The target is the energy transducer TonB from an unclassified Lewinella, possibly just one domain of it: MQYLTLFFLLFAFTLSAQEKTEARKGPDEDGVYNVVEEMPMFLSDDCPTEGSRWDRKPCADKAMLEFVYENVTYPAVAQKAEAEGMAVVSFIVEPDGTISEPTLQRDPGTGLGEEALRVVQLMQTTTRWEPGLQNGKPVRARFNLPVKFDLGK

The starting binder is a nanobody of 126 residues: QVQLQESGGGLVQAGGSLRLSCAASGGTFSIQALAWFRQAPGKAREFAAGIILLFDDTDYEDSVKGRFTISRDNAKNTMYLQMNSLKPEDTAVYYCAASPENIGPGDWDADDFDYWGKGTQVTVSS

Computed backbone of the complex, before any changes:
């Protein structure tokens, strides 16, 4: 009993870092993965369909950003205040390639966050994604989209 | 499955230069931020340099600004840290790290990084 208890405590101590890492790799209570083997990617007809997602990601990210900034309207209040910043909109890419549950995670204020959220809501109805993959299977995967508001040089 | 491997560390005299490399392997993945952290003996692991991949935006700890340059080569799946004008205070184990989450300006917290290399020793002699 005494040796088993000591062994268990020592075993738990040595595994705590590994268990934290494994917990971050698994899905949350709603079945959503925050970390997957292959992250979801924005679909564009202008991007290659062959090769690893790592190699295809720059083209997909560029196409996604083009969609975002073609649809962004700099809020008048923010423009007058010369406010700049980065909003972050979180959403779930579903196994069928749709997105759901857009949520404003970071709001620099002055209407910038609300505008970023509106553009993702437009994306939700007008675009499709390659779903995230875990063990080769489509899963619900969280994607965090930064939207940078910059008044230029 | 994702693995990060540092290389390029070593012993160098003060004022010298080193170029660290971080090669990614283990198949395809989607990472949104890459960073270098460093840990001096007896100290906490601290942010040194980072890049937000979506914008290619770089950020640096104040003590290394102007001396360190982070970059990447997508064709080789490799990130680099060019370290110039090295000082004895730069002596540390340097770790590359990757995050699936976007990192805001000034928010380079080690707890937001899921993938870590084993580290490479940099020693700067006076």
């Amino acid at each position: 009993m005494q040796y088993l208890t000591l062994f268990f405590l020592l075993f738990a101590f040595t595994l705590s870092a590994q268990e934290k890492t494994e917990a971050r790799k698994g899905p949350d209570e709603d079945g959503v993965y925050n970390v997957v083997e292959e992250m979801p990617m924005f679909l564009s007809d202008d991007c290659p369909t062959e090769g690893s997602r790592w190699d295809r990601k720059p083209c997909a990210d560029k196409a996604m950003l083009e969609f975002v900034y073609e649809n962004v309207t700099y809020p008048a209040v923010a423009q007058k205040a010369e406010a700049e910043g980065m909003a972050v909109v979180s959403f779930i890419v579903e196994p069928d390639g749709t997105i759901s549950e857009p949520t404003l995670q970071r709001d620099p204020g002055t209407g910038l966050g609300e505008e970023a959220l509106r553009v993702v809501q437009l994306m939700q109805t007008t675009t499709r994604w390659e779903p995230g993959l875990q063990n080769g299977k489509p899963v619900r995967a969280r994607f965090n989209l930064p939207v940078k508001f910059d008044l230029g040089k | 499955q994702v693995q990060l491997q540092e290389s390029g560390g070593g012993l160098v005299q003060a004022g010298g230069s080193l170029r660290l490399s971080c090669a990614a392997s283990g198949g395809t993945f989607s990472i949104q931020a890459l960073a270098w952290f460093r840990q001096a003996p007896g100290k906490a692991r601290e942010f040194a340099a980072g890049i937000i991949l979506l914008f290619d935006d770089t950020d640096y700890e104040d003590s290394v600004k102007g001396r360190f340059t982070i970059s990447r080569d997508n064709a080789k799946n490799t990130m680099y840290l060019q370290m110039n004008s090295l000082k004895p205070e730069d002596t540390a184990v340097y770790y590359c790290a990757a995050s699936p989450e976007n990192i805001g300006p000034g928010d380079w917290d080690a707890d937001d990084f899921d993938y870590w290399g084993k580290g490479t020793q940099v020693t700067v002699s006076s």

The site combines helices bearing target R24, K25, W54 and L65, a loop stretch from N34 to M39, and strands bearing M86, R106, N144, P146 and K148. The binder meets it mainly with its three variable loops, CDR1, CDR2 and CDR3, and we number each chain sequentially, without an antibody scheme. Nothing here has been assayed: every structure and every effect on binding is a model's prediction.

We begin by changing the binder with T28→R in CDR1. What follows for predicted binding is enhancement. The threonine only grazes target W54, whereas the long, positive arginine forms a salt bridge with target E37, and binder S30 gains a hydrogen bond to the backbone of target M39. We adopt this as the parent sequence, the design the next candidate is built on and compared with.

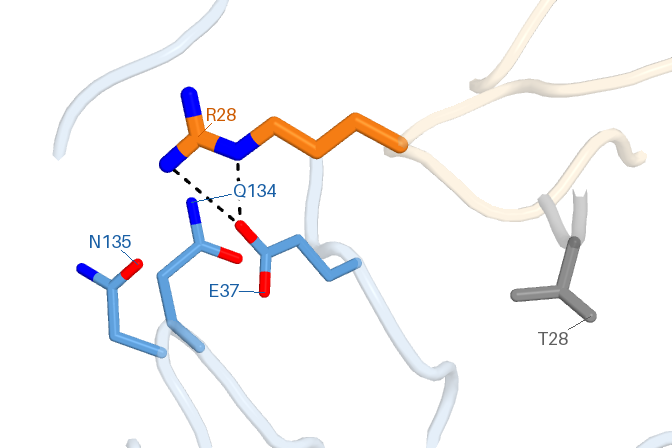
T28→R near target E37, with the old binder laid onto the new pose, the old side chain gray, the new one orange and target residues blue. Dashes in these pictures mark polar contacts in a single prediction; the description keeps to bonds found in a majority of the models.

Once S30→G is made, also in CDR1, the binder is expected to grip more loosely than the parent sequence. Serine hydrogen-bonds to the target backbone at V36, E37 and M39, while glycine keeps only a faint touch on M39. Its extra flexibility may unsettle the loop, and we keep serine.

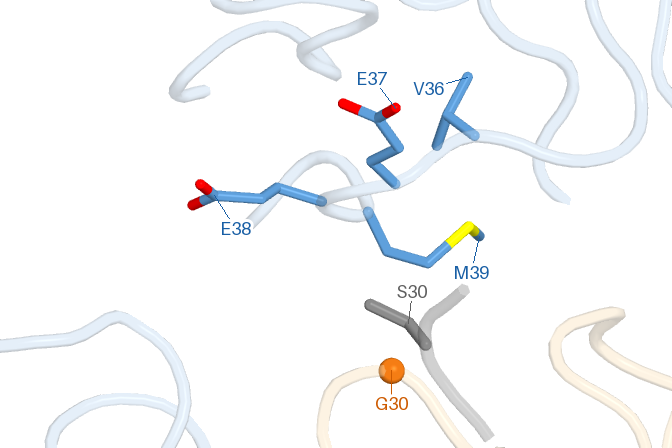
S30→G beside target V36, E37, E38 and M39.

Predicted binding by the D114→E candidate resembles that of the parent sequence. The longer CDR3 acid trades a salt bridge with target R24 for one with K25, apparently an even exchange. Aspartate stays.

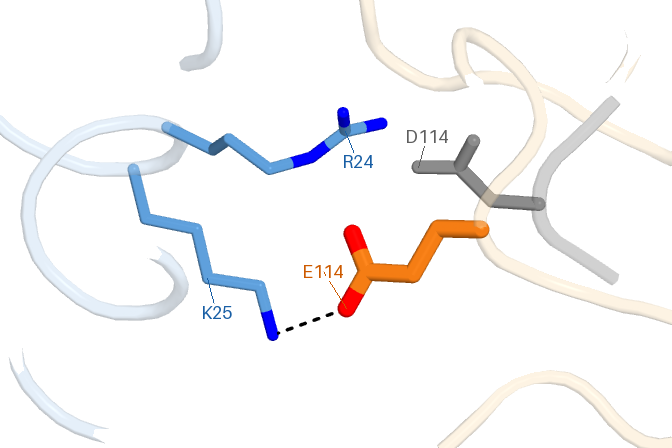
D114→E with target R24 and K25.

Following F55→L in CDR2, computed affinity increases over the parent sequence. Phenylalanine lies against target L65 and P146, and leucine against M86 and P146. A smaller side chain may fit this nonpolar patch more easily. We carry leucine forward, although binder S30 loses its hydrogen bond to target M39.

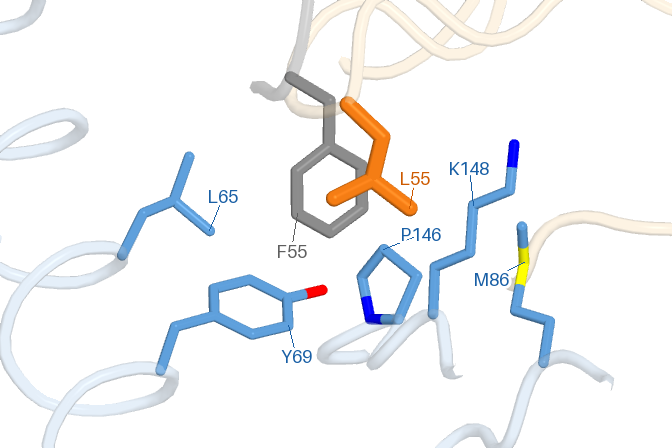
F55→L among target L65, M86 and P146.

Consider R28→D + L54→F. Relative to the parent sequence, predicted affinity is sharply lowered, and the candidate cannot be placed reliably on the target. Binder R28 has no stable contact by now, but L54, in CDR2, nestles among target D61, M64, L65 and P146. A ring may crowd that spot, or the new acid may be repelled by target E37. We cannot separate the two and keep neither.

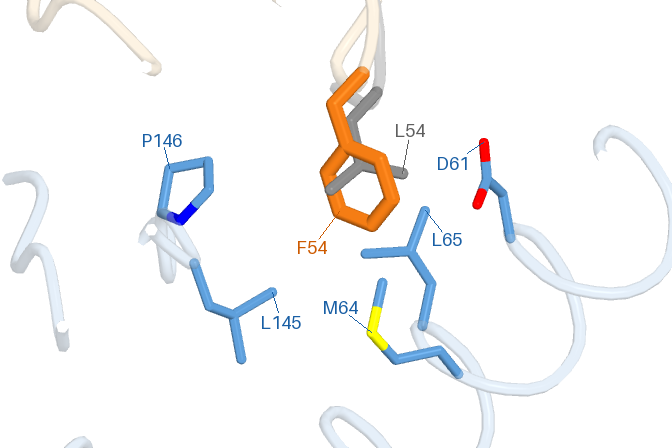
L54→F with target D61, M64, L65 and P146.

Next the binder is changed by L55→S + D112→I, with no net effect on predicted binding. Serine only brushes target L65 and P146, and isoleucine in CDR3 loses a backbone hydrogen bond to target R24. New contacts elsewhere, including binder L54 with target F143, may compensate. The parent sequence stands.

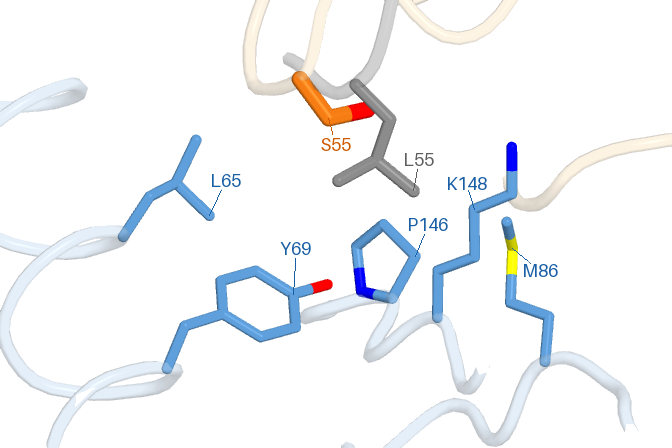
L55→S near target L65, M86 and P146.

With S30→A, the binder should grip about as tightly as the parent sequence, by the model's estimate. Serine now just skims target M39, and alanine skims V36. The hydroxyl seems dispensable in this pose, but we have no gain to keep.

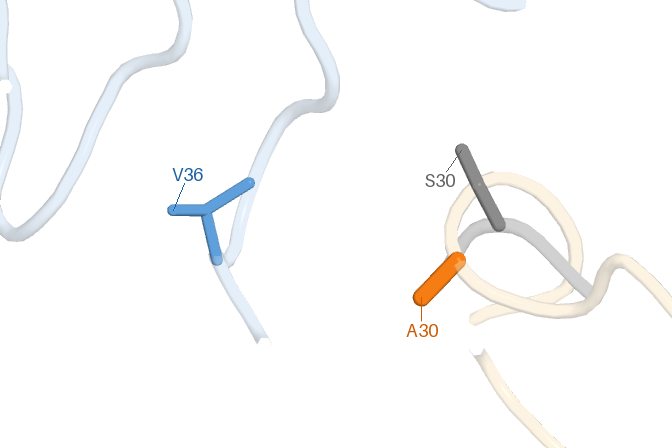
S30→A beside target V36, with the old binder overlaid.

Modelled binding by the Q32→K + I103→P candidate trails that of the parent sequence. Neither original residue, in CDR1 and CDR3 respectively, holds a lasting contact. Lysine comes lightly against target M39 and N144, and proline against R106. These contacts do not explain the loss, and we set the pair aside.

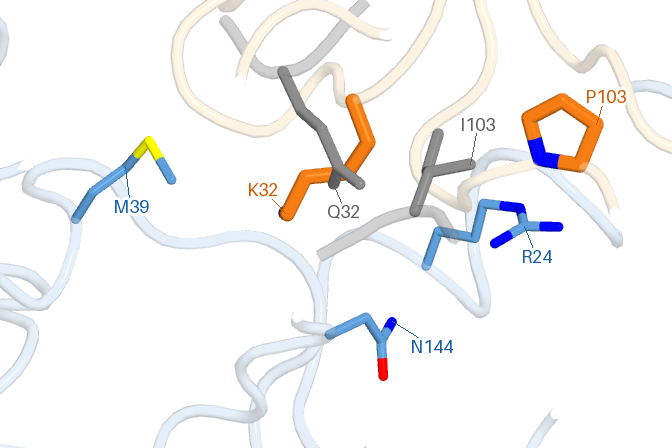
Q32→K + I103→P with target R24, M39 and N144.

After D107→W in CDR3, predicted affinity stays at the level of the parent sequence. Aspartate is only marginally in contact with target R106 here, and tryptophan rests against it. Aromatic rings often pair well with arginine, but this one brings no evident benefit and is dropped.

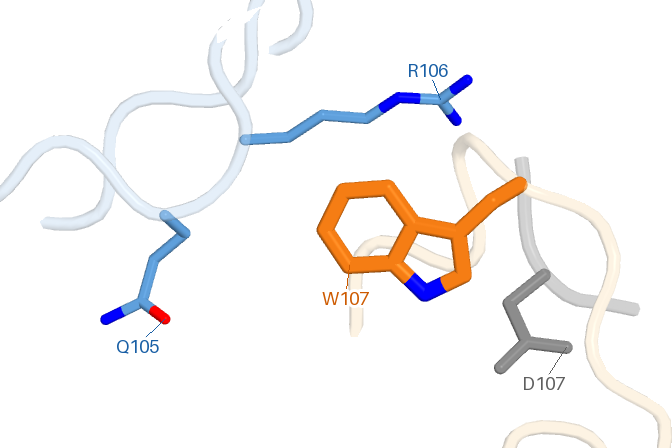
D107→W beside target Q105 and R106.

Consider the reversion R28→T. Relative to the parent sequence, computed affinity is neither raised nor lowered. Arginine no longer holds target E37, and threonine just grazes W54, so the early benefit seems to depend on the surrounding sequence and pose. Arginine remains.

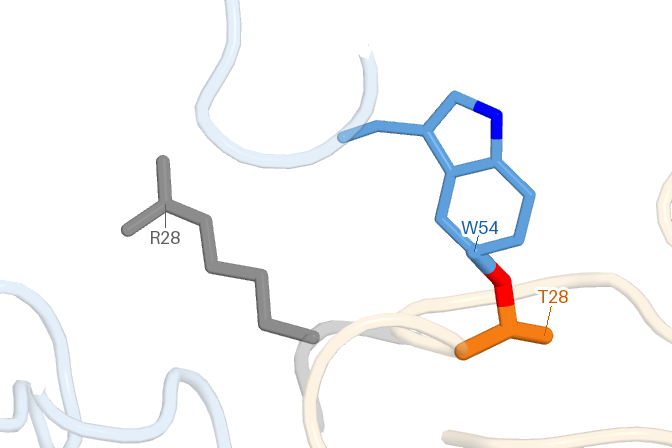
R28→T near target W54, with the old binder overlaid.

We change the binder by F29→L in CDR1, and no net effect on binding is predicted. Phenylalanine leans on target W54, while leucine leans on E37. The contact between the two aromatic residues appears replaceable, though we leave the parent sequence as it is.

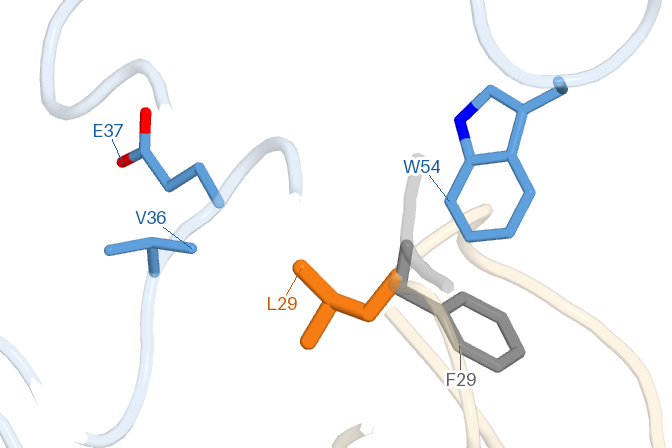
F29→L with target V36, E37 and W54.

Once P105→Y + D114→L are made in CDR3, the binder is predicted to grip more tightly than the parent sequence. Tyrosine preserves proline's contact with target M86 but loses its backbone hydrogen bond to R106. Leucine gives up the salt bridge with target R24 and lies against T21 and R24. Added nonpolar packing may outweigh those losses, though this candidate cannot tell us which change matters. Both go forward.

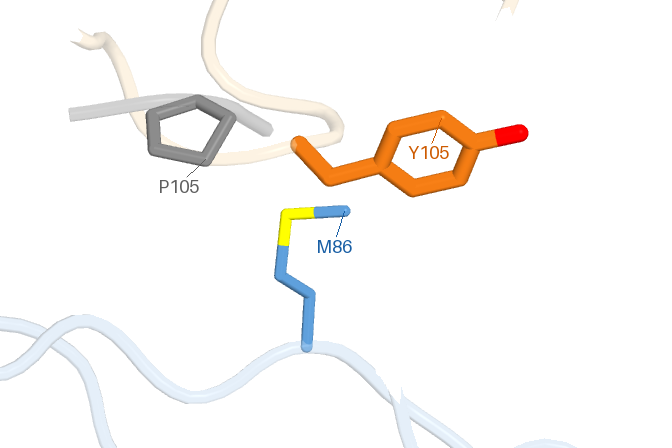
P105→Y beside target M86, with the old binder overlaid.

Computed binding by the Q32→K + N102→G candidate surpasses that of the parent sequence. Glutamine hardly reaches target M39, and lysine finds no consistent partner. In CDR3, asparagine hydrogen-bonds to the backbone of target N144, whereas glycine uses its own backbone to bond with both N34 and N144. Binder E101 gains a backbone bond to N144 too, while D111 loses a salt bridge with target K20. Glycine may let the loop settle closer, but its share is not isolated. We keep both changes.

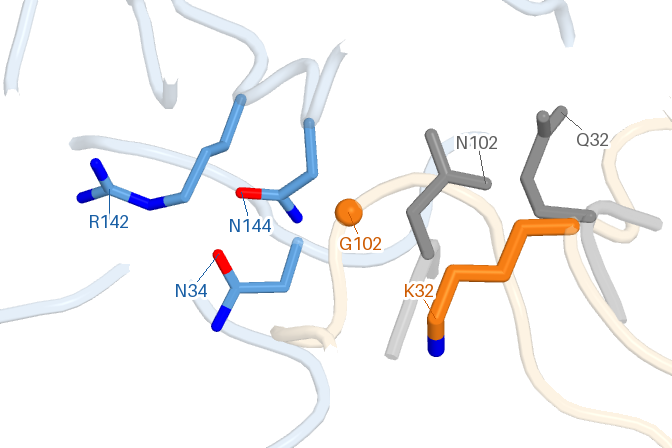
N102→G + Q32→K with target N34, R142 and N144, and the old binder overlaid.

Following the reversion L114→D, predicted affinity decreases from that of the parent sequence. Aspartate restores the salt bridge with target R24 but loses leucine's packing against K25. Arginine and lysine have long hydrocarbon stems, and covering them may be worth more here than an exposed charge pair. This supports leucine in its own right, and it stays.

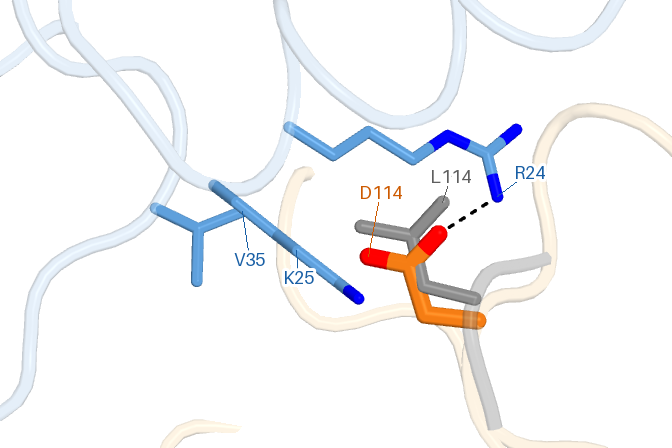
L114→D with target R24, K25 and V35.

Consider I103→P alone. Relative to the parent sequence, modelled affinity is greatly lowered. Isoleucine now sits against target R24 and N34 and makes a backbone hydrogen bond to N144, all of which proline loses. Proline has no backbone NH and restricts the loop's shape, which could also account for the earlier loss alongside Q32→K. We retain isoleucine.

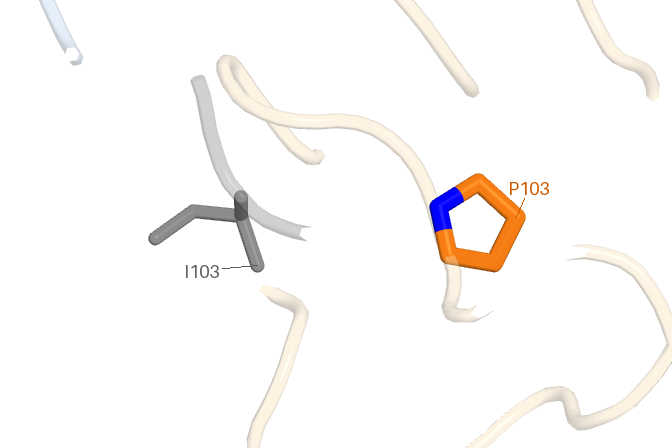
I103→P with the old binder overlaid and no target residue close enough to draw.

The binder is again changed by R28→T, now in the updated parent sequence. What follows for predicted binding is no net effect. Arginine rests on target W54 and threonine makes no stable contact, while binder Q1 picks up a hydrogen bond to target K25. Position 28 again looks tolerant, and arginine stays.

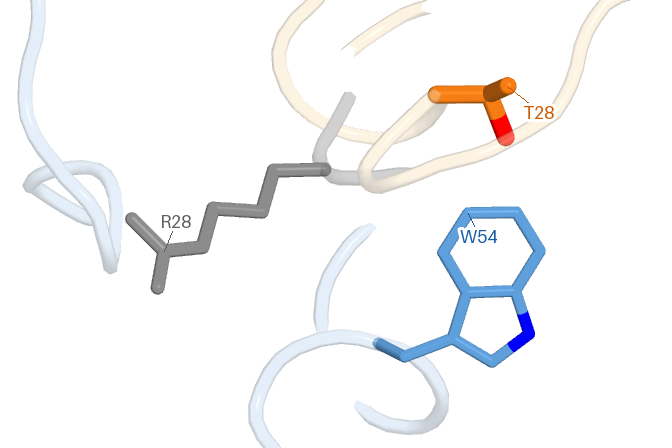
R28→T near target W54, with the old binder overlaid.

Once F29→E is made, the binder is expected to grip more tightly than the parent sequence. Both positions 28 and 29 leave target W54, and glutamate forms a salt bridge with target K25 while touching V35. Binder L114 also gains contact with target T21. Since leucine at 29 made no difference earlier, the charge plausibly supplies the gain. We keep glutamate.

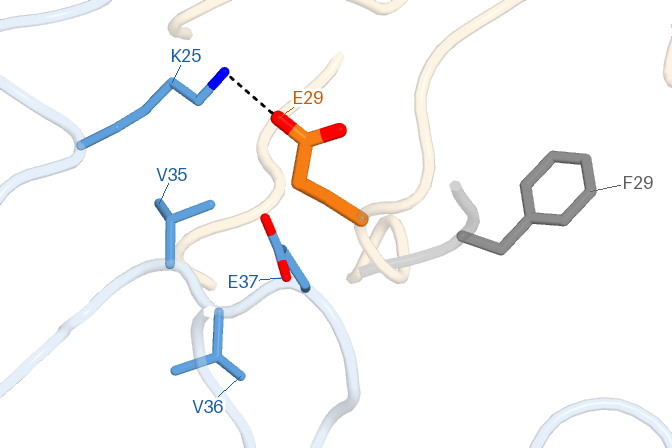
F29→E with target K25, V35, V36 and E37, and the old binder overlaid.

That gives the best design, which carries T28→R + F29→E + Q32→K + F55→L + N102→G + P105→Y + D114→L: QVQLQESGGGLVQAGGSLRLSCAASGGRESIKALAWFRQAPGKAREFAAGIILLLDDTDYEDSVKGRFTISRDNAKNTMYLQMNSLKPEDTAVYYCAASPEGIGYGDWDADDFLYWGKGTQVTVSS

Its predicted binding is far better than that of the starting nanobody, and its interface is modelled with confidence.

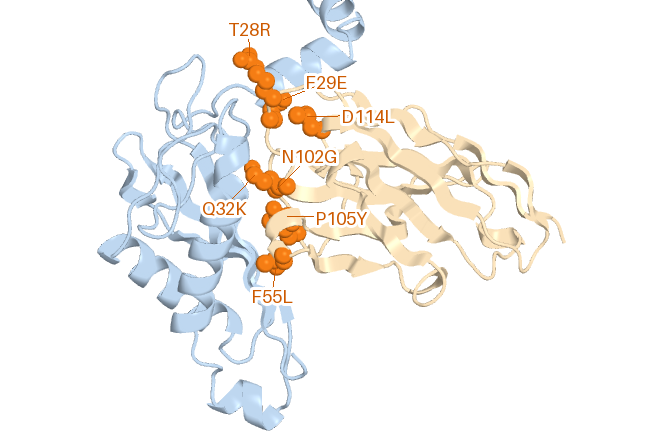
The final complex, with the target pale blue, the binder pale orange and side chains that differ from the start as orange spheres.

So what does this target want? The predictions favor a mix of charge and packing at target R24 and K25: acids at binder 101 and 29 to form salt bridges, and leucine rather than an acid at 114. Binder D57 and D107 add salt bridges to target K148 and R106, although tryptophan is tolerated at 107.

On the nonpolar patch around target L65, M86 and P146, they favor leucine at binder 54 and something smaller than phenylalanine at 55. Along target N144, they favor a CDR3 that can hydrogen-bond through its backbone, with G102 and I103, and with Y105 lying across target V88, N144 and P146. Remember that G102, Y105 and K32 were each tried only with a second change.

Binder position 28 ends up tolerating arginine or threonine, and contact with target W54 appears optional. The predictions argue against proline at 103, glycine at 30, and aspartate at 28 combined with phenylalanine at 54.